# Mutations in a minibinder against an exodeoxyribonuclease X-like domain protein

The target was an Exodeoxyribonuclease X-like C-terminal domain-containing protein from Bacillota.

Target sequence: MLECKGFEPKEKLTQIVGMNGELQSYLEVKYRIEWFNQYCAENDIKGVIDESDIKYLEQVKMFVATCKIYMDDKLVATGIGGKMVDGDITSMNMIIQSAATIAKGRALANCGFGTAMCANNESGENPDILPCDAGITINTDNNPLINNSAVTKTNEEKQKISKTESKPQSKAKAEKTVNVPKNLTEAQALILSIGKYKGKSLGEVAAIDKQYIDFMANKCSYPDIVAGCKIILTA

Starting binder sequence: NEEEDEAILEFLQAEAEYAAKTAVDQDEPFLNFLEMISSEEFRKLSEKNKKAFIKFAEALFKKKYGDSPDAQEQLQVFKRLL

Here is the predicted structure of the unmutated complex.
């Protein structure tokens, strides 16, 4: 448990009725925020809760909120909150706020500020209970000597999106004649348009995740990406 | 055409597979899935292959997170798309 002198999360636990009718402990998101802020203040950490990414995905009729937690400018956790829109636009503000609250709750729990980190609870049928907390046992003995990992690791830098190109080439049959990279410089400059590394060049990805390059060299159906990955692997 | 349709499907499947295999939590691959179905590449798919991709992504997600009670809202998104 991430301990603070100025905040005791166990004292803020409330009881809610779970899906099976049994009482469960729950740490409200507002107290997770207070806990995070107090922990950061006491340890001279620059703590940031970034809620700036909310999207409407029309194909699923869903608002998706993303929350990112930074400590000293390093990304330490992400949380996603999604809510379906059931056609009643008059409730839209509540749907957006609910998605944002879920995202914060999940992100804060993913970096150690959640219910499972301070409660010994076995069933968590609560929308704010996060899957990464399922295996964590919270001991009411508040000896902090062993429990020191709020953040596993994050080296996330803000990426520089230096997107140069305007746009896609014509896609008809020309896909068979797509200009594949022919040298390392061209391979490293190829920009990914979708997936885990959307917006990054193959050169940038190779520096942070060479396993992706190997995977795509063997699995991707796009000749330019395959050729680029193979050139990089042999460099 | 059919060749382009299959190439797009295989590309999306490869990206979804990598994201699911390398994820450290369930939210990262779920976000990747939502971004993919909102992409221009997905819009180009035939209706048959749109469903094929969604079923593929659901299988990946269920394999790793299907028993998690915290994944239930996310699993319902797949059902509403199918």
């Amino acid at each position: 448990m991430l301990e603070c002198k100025g905040f005791e999360p166990k004292e803020k636990l409330t009881q809610i009725v779970g899906m099976n009718g049994e009482l469960q402990s729950y740490l409200e998101v507002k107290y997770r925020i207070e806990w995070f802020n107090q922990y950061c203040a006491e340890n001279d950490i620059k703590g940031v809760i970034d809620e700036s990414d909310i999207k409407y995905l029309e194909q699923v009729k869903m608002f998706v909120a993303t929350c990112k937690i930074y400590m000293d400018d390093k990304l330490v956790a992400t949380g996603i909150g999604g809510k379906m829109v059931d056609g009643d636009i008059t409730s839209m503000n509540m749907i957006i706020q609910s998605a944002a609250t879920i995202a914060k709750g999940r992100a804060l729990a993913n970096c150690g500020f959640g219910t499972a980190m301070c409660a010994n609870n076995e069933s968590g049928e609560n929308p704010d209970i996060l899957p990464c907390d399922a295996g964590i046992t919270i001991n009411t003995d508040n000896n902090p000597l062993i429990n020191n990992s709020a953040v596993t690791k994050t080296n996330e830098e803000k990426q520089k999106i230096s997107k140069t190109e305007s746009k896609p080439q014509s896609k008809a049959k020309a896909e068979k004649t797509v200009n594949v990279p022919k040298n390392l410089t061209e391979a490293q400059a190829l920009i990914l348009s979708i997936g885990k590394y959307k917006g990054k060049s193959l050169g940038e990805v190779a520096a942070i995740d060479k396993q992706y390059i190997d995977f795509m060299a063997n699995k991707c159906s796009y000749p330019d990406i395959v050729a680029g990955c193979k050139i990089i692997l042999t460099a | 055409n059919e060749e382009e349709d299959e190439a797009i499907l295989e590309f999306l499947q490869a990206e979804a597979e990598y994201a699911a295999k390398t994820a450290v939590d369930q939210d990262e691959p779920f976000l990747n899935f939502l971004e993919m179905i909102s992409s221009e590449e997905f819009r180009k798919l035939s209706e048959k292959n749109k469903k094929a991709f969604i079923k593929f992504a659901e299988a990946l997600f269920k394999k790793k997170y299907g028993d998690s009670p915290d994944a239930q809202e996310q699993l319902q998104v797949f059902k509403r798309l199918l």

All structures and binding effects described here were computed rather than measured.

## Helix 2 and its surroundings

In round 1, the D25N/E28H form of the binder was predicted to perform far worse against the target than the starting design. Binder D25, in a loop, had only grazed target N110, while E28 on helix 2 had formed a salt bridge with target K196. Both mutations removed a negative charge, but the variant could not be placed reliably on the target, and their effects could not be separated.

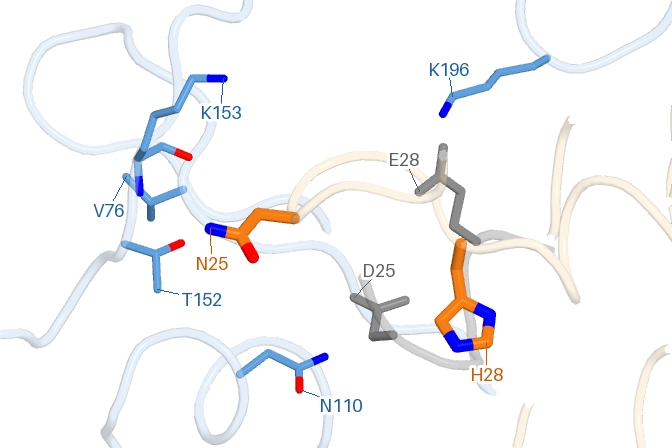
D25N and E28H overlaid on the earlier pose near target N110 and K196, with old side chains gray, new ones orange and target residues blue. Each close-up shows one of several predicted models, with close polar atoms joined by dashes; the text follows the consensus of the predictions, so the two can differ.

In round 2, A14F and L34F were predicted to strongly disfavor binding. Binder A14 on helix 1 had rested against target M216 and K219, and L34 on helix 2 against target L57. No dependable binding arrangement emerged, possibly because one or both sites lacked room for an aromatic ring.

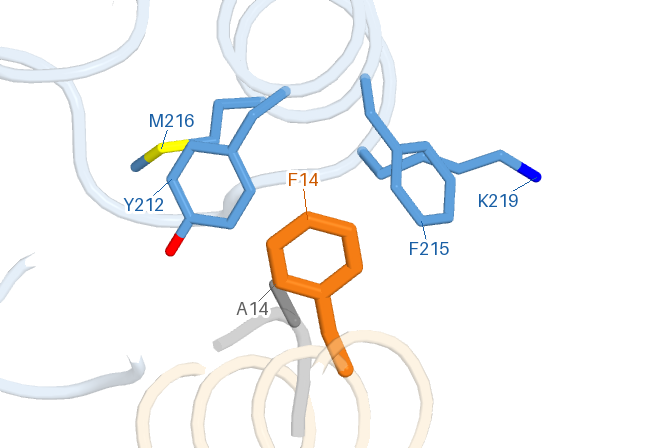
A14F beside target Y212, F215, M216 and K219.

Introduced in round 3, Q26A and S38E were a predicted improvement for binding. On helix 2, binder residue 26 only brushed target R106 before and after. S38 had hardly reached target L57 and Q59, whereas E38 packed against both and hydrogen-bonded to the Q59 backbone. The binder also shifted, bringing its F11 against target M216. The longer reach of glutamate was a plausible cause, although it was not tested alone. Both mutations were carried forward.

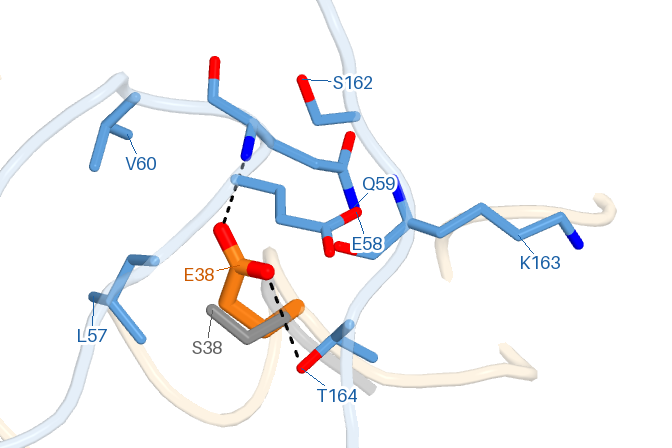
S38E beside target L57, E58, Q59 and V60.

In round 4, the F30L/E73L form performed worse in the predictions than the best design so far. Binder residue 30 on helix 2 kept its contact with target I80, and L73 on helix 5 reached target A134 where glutamate had held no stable contact. The binder moved, gaining hydrogen bonds from D25 to target T78 and from T22 to target K196, but E38 lost its hold on target Q59. That loss may have outweighed the gains.

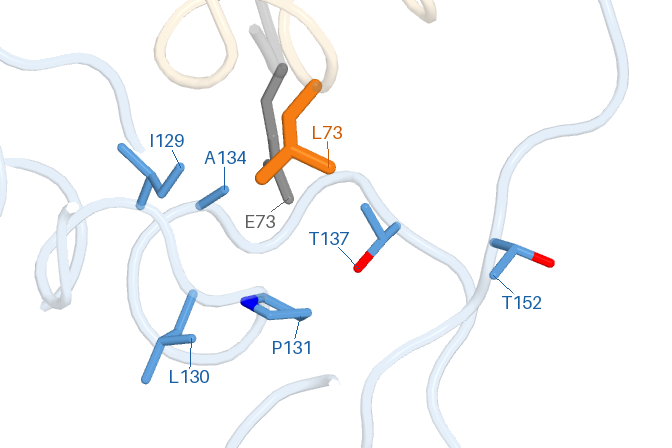
E73L near target I129, L130, P131 and A134.

In round 5, L31E and E40Q disfavored predicted binding. Binder L31 on helix 2 had packed against target I80, a contact that glutamate did not keep, while residue 40 on helix 3 had no lasting partner in either form. A charged side chain probably suited this hydrophobic spot poorly, even though binder E28 regained its salt bridge with target K196 in the altered pose.

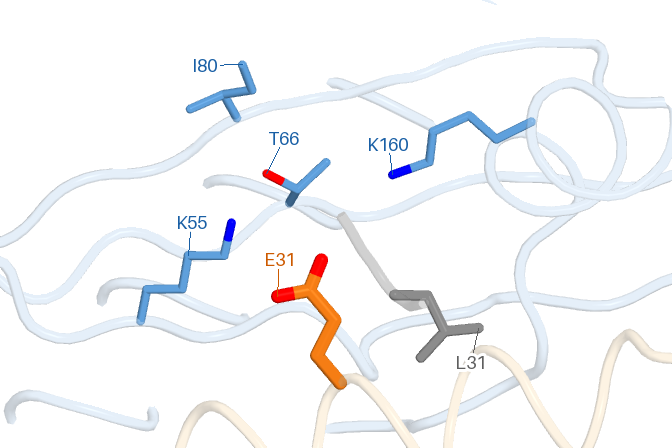
L31E near target K55, T66 and I80.

## Helix 1 and the ends of helix 2

The round 6 mutations, F11L and F42I, were a large predicted setback for binding. Binder F11 on helix 1 had sat among target I194, M216, C220, Y222 and I225, with its backbone hydrogen-bonded to target S221. F42 on helix 3 had only skimmed target Q59. The variant gave no trustworthy pose, and the likelier explanation was that leucine could not fill the hydrophobic site occupied by the F11 ring.

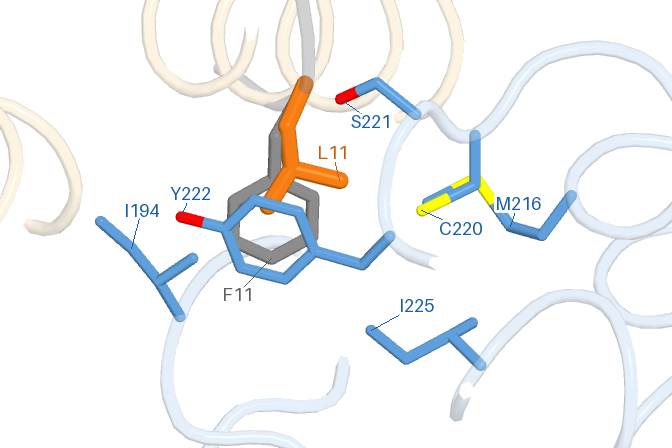
F11L overlaid on the earlier pose among target I194, M216, C220, Y222 and I225.

In round 7, the E38K/R43M form was predicted to perform far worse than the best design so far. Binder K38 kept neither the packing against target L57 and Q59 nor the hydrogen bond to the Q59 backbone. On helix 3, M43 lost the faint contact of arginine with target Q59, and the repositioned binder no longer held F11 against target M216. Lysine cannot accept a hydrogen bond through its side chain, which may explain why it did not stand in for glutamate.

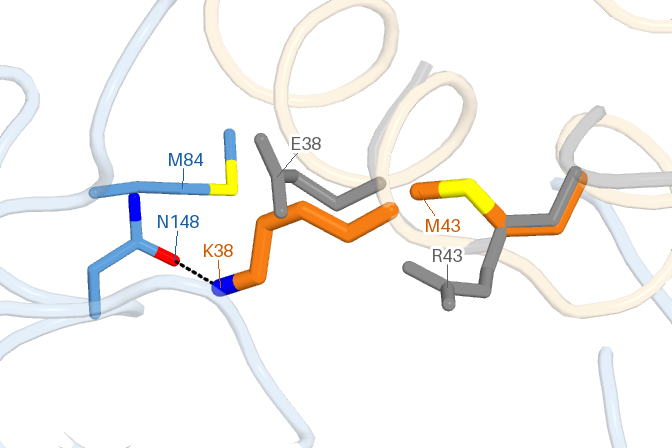
E38K and R43M near target M84 and N148, with the old binder overlaid on the new pose.

In round 8, D25N and E47Q were predicted to favor binding. Binder D25 had by then come to pack against target N110, which N25 touched only lightly, and residue 47 on helix 4 made no stable contact before or after. A change in pose brought binder R43 against target Q59. Each mutation removed a negative charge, but the local contacts did not explain the gain. Both were carried forward, and the result pointed toward E28H as the problem in round 1.

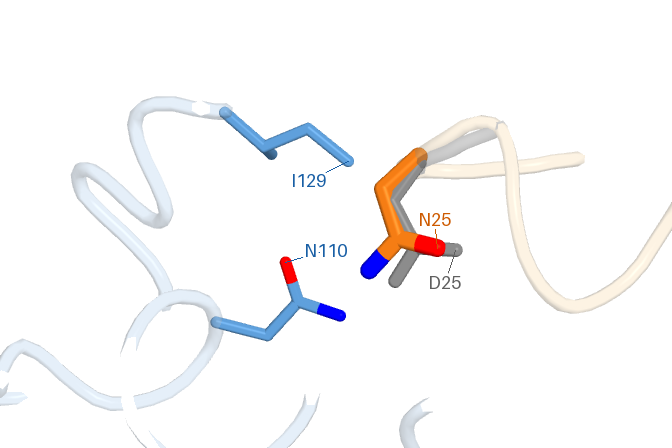
D25N near target N110 and I129, with the old binder overlaid on the new pose.

Introduced on helix 1 in round 9, I8A and E10L were a setback for predicted binding. Binder residue 8 remained at the fringe of target Y222, while L10 packed against target S221, which glutamate had only grazed. The binder shifted and gained contacts with target Y222, V64 and Q59, but its E38 lost packing and a hydrogen bond to the backbone of target E58. As in round 4, a poorer result accompanied a loosening of E38.

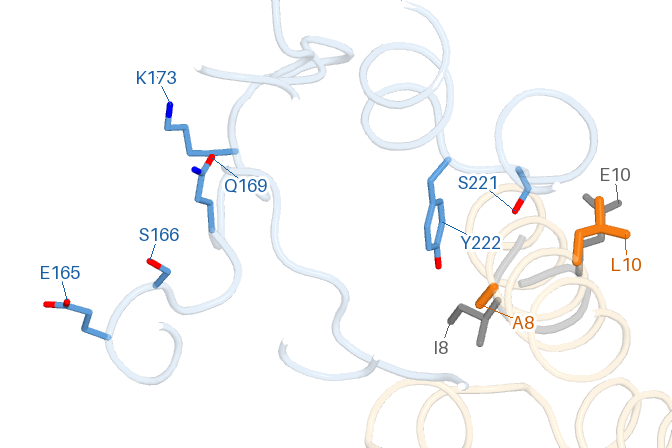
I8A and E10L near target Q169, K173, S221 and Y222.

## The rim of the interface

In round 10, the E28H/E73A form was computed to perform far worse than the best design so far. Binder E28 now only brushed target T78, and E73 had no consistent partner. The variant could not be positioned with confidence. It shared E28H with round 1, but this time there was no salt bridge with target K196 to lose.

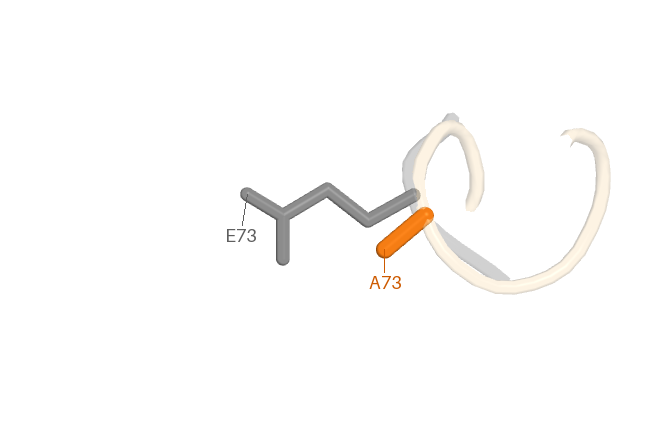
E73A overlaid on the earlier pose, with no target residue close enough to be drawn.

In round 11, A7R and K51E disfavored binding in the model. On helix 1, binder R7 kept the backbone hydrogen bond to target S221, added another to that residue's backbone and packed against target S221 and Y222. Residue 51 on helix 4 remained without a partner. Farther along helix 1, binder E15 gained a hydrogen bond to the target K196 backbone, but T22 lost its bond to K196 and E17 left target F215. The arginine may have gained its contacts at the cost of displacing the helix.

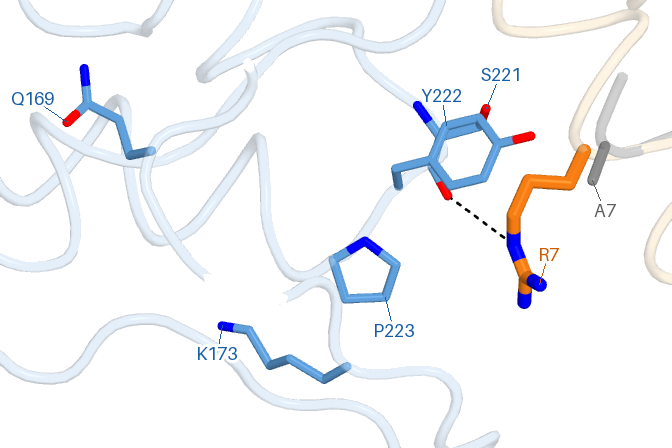
A7R near target S221, Y222 and P223.

The round 12 pair, V24I and K63A, was a severe predicted setback. Binder V24, in the loop before helix 2, had lightly touched target A150, and K63 on helix 4 had no stable target contact. No reliable complex was obtained, which these sparse contacts did not explain.

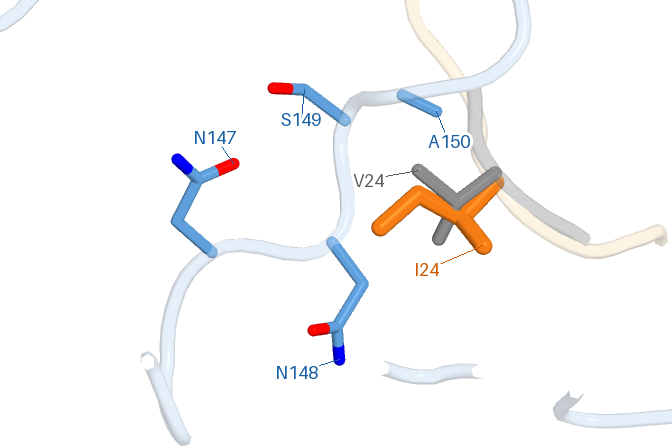
V24I overlaid on the earlier pose near target N147, N148, S149 and A150.

In round 13, the N1S/E28H form was predicted to fare far worse than the best design so far. Binder N1, at the chain's start, had no regular partner, and E28 had only its marginal contact with target T78. The pose was again uncertain, as in every variant carrying E28H. Histidine was therefore the likely cause, although the contacts did not show why.

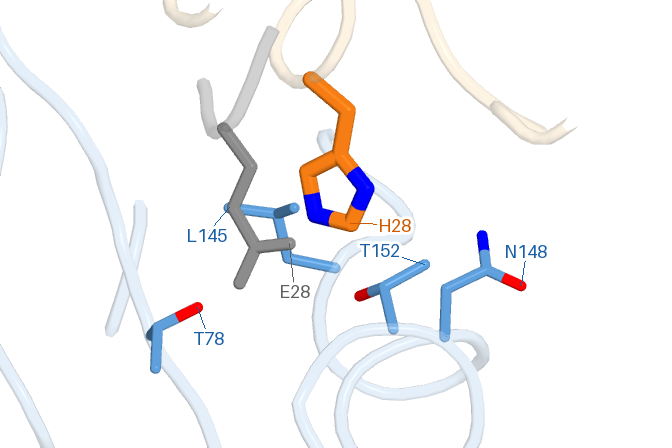
E28H near target T78, L145, N148 and T152.

In round 14, F42Y and K63E were computed to disfavor binding. Adding a hydroxyl to binder residue 42 coincided with loss of its slight contact with target Q59, and residue 63 had no steady partner with either charge. The binder shifted and its F30 came away from target I80, suggesting an indirect cost to the hydrophobic packing of helix 2.

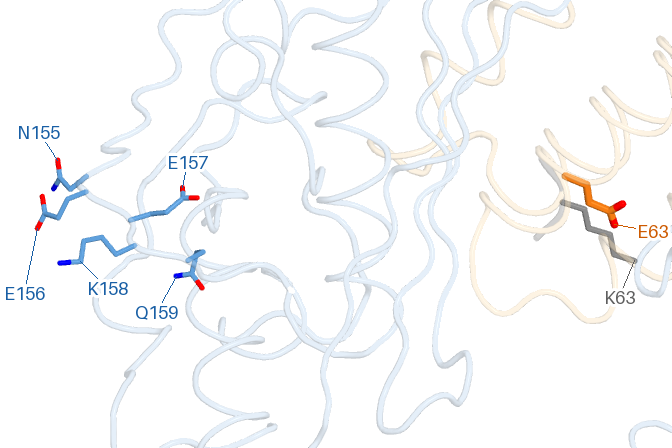
K63E near target N155, E156, E157, K158 and Q159.

## Helix 5 and the other contact helices

Introduced in round 15, E35D and P69T were a predicted setback for binding. On helix 2, the shorter binder D35 formed a salt bridge with target K198 in place of K55. On helix 5, P69 had grazed target P127, whereas T69 packed against target E125 and hydrogen-bonded to the N126 backbone. Other contacts formed as the binder moved, but its A7 and F11 lost their backbone hydrogen bonds to target S221, and its I37 left target V60. The new contacts apparently did not make up for these.

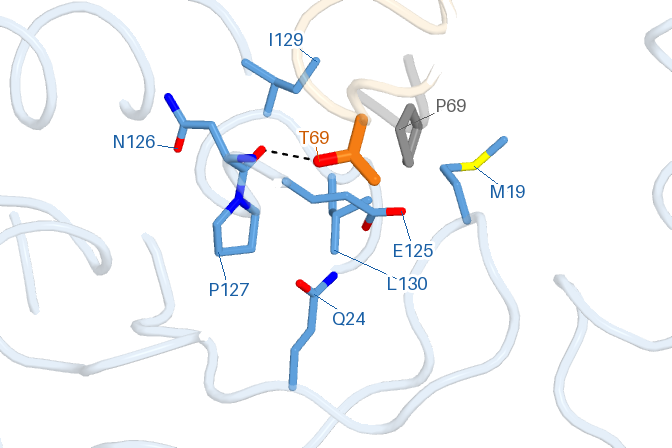
P69T near target E125, N126 and P127.

In round 16, the A59S/D70R form was predicted to perform on a par with the best design so far, and was not carried forward. Binder residue 59 on helix 4 had no stable contact in either form. R70 on helix 5 kept the backbone hydrogen bond to target R106, although it put like charges close together, and binder R80 lost its salt bridge with target D86. The charge reversal may have been tolerated because the bond at position 70 used the main chain.

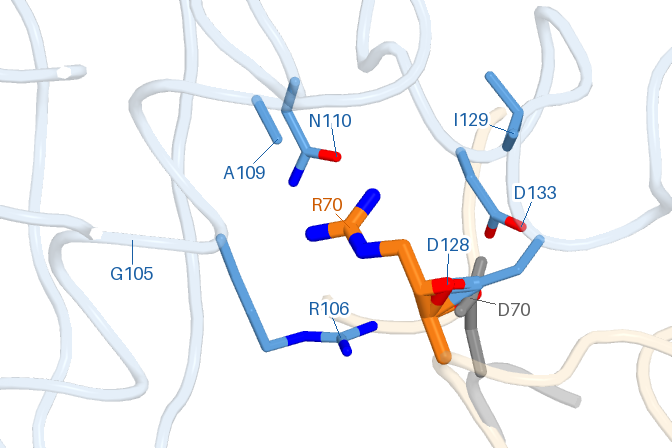
D70R near target R106, N110, D128 and D133.

In round 17, E17D and L31F strongly disfavored predicted binding. Binder E17 on helix 1 had lain against target F215, and L31 against target I80. The variant had no well-defined placement. Aspartate may have been too short or phenylalanine too bulky, and together with round 5 this suggested that position 31 was sensitive to both size and polarity.

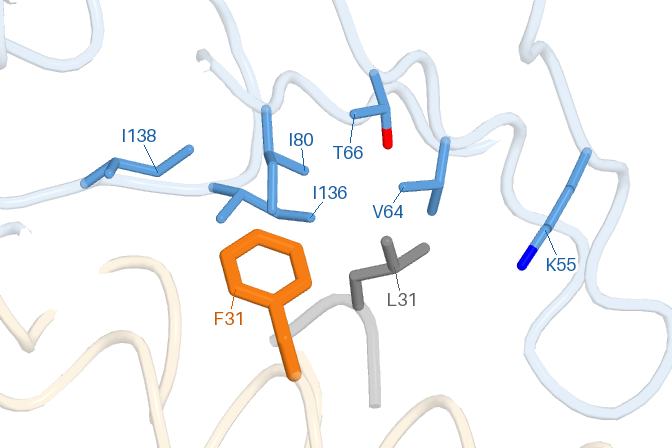
L31F near target K55, V64, T66 and I80.

In round 18, E10G and F56E were a neutral change for predicted binding and were not retained. Binder residue 10 only skimmed target S221 before and after, and residue 56 on helix 4 had no lasting target contact. The pose shifted, but neither side chain appeared to contribute much to the interface.

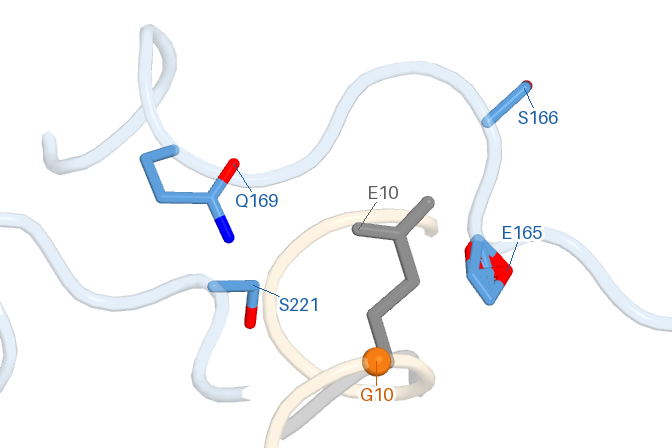
E10G near target E165, S166, Q169 and S221.

## The interface as a whole

The best design overall came from round 8 and carried D25N, Q26A, S38E and E47Q. It was predicted to bind far better than the starting design, with a confidently modelled interface.

Final binder sequence: NEEEDEAILEFLQAEAEYAAKTAVNADEPFLNFLEMIESEEFRKLSQKNKKAFIKFAEALFKKKYGDSPDAQEQLQVFKRLL

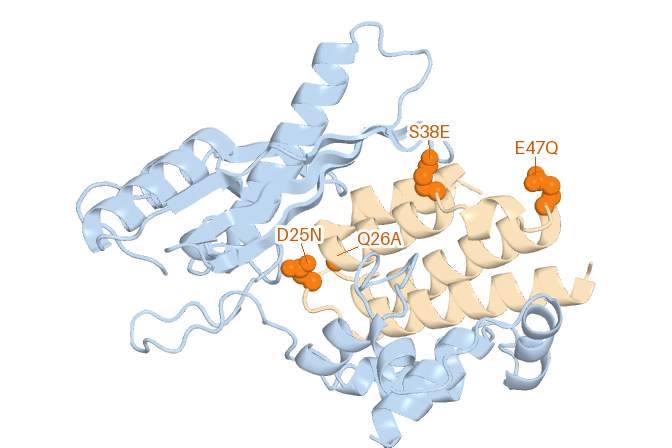
The final complex, with the target pale blue, the binder pale orange and side chains that differ from the start as orange spheres.

The predictions favored a binder whose helix 1 placed a large aromatic residue, F11, in the hydrophobic site around target I194, M216 and Y222, with a small A14 nearby and backbone hydrogen bonds to target S221. Binder E15 and Y18, which were never varied, added packing and hydrogen bonds around target Y212 and D209.

On helix 2, the favored design covered target I80 and L57 with hydrophobic F30, L31 and L34, and paired acidic D27 and E35 with target R106 and K55. At position 38, the predictions favored glutamate, able to reach the backbone of target E58 and Q59. On helix 5, binder V77 and L81 supplied further nonpolar contacts with target M62 and V60.

Because mutations came in pairs, the warnings remained inferences. The predictions argued most consistently against histidine at binder position 28, and also against a smaller residue at 11, lysine at 38, a charge at 31 and aromatic bulk at 14, 31 or 34. They generally did not reward new contacts at the rim when these came with a loosening of helix 1 or helix 2 from the target.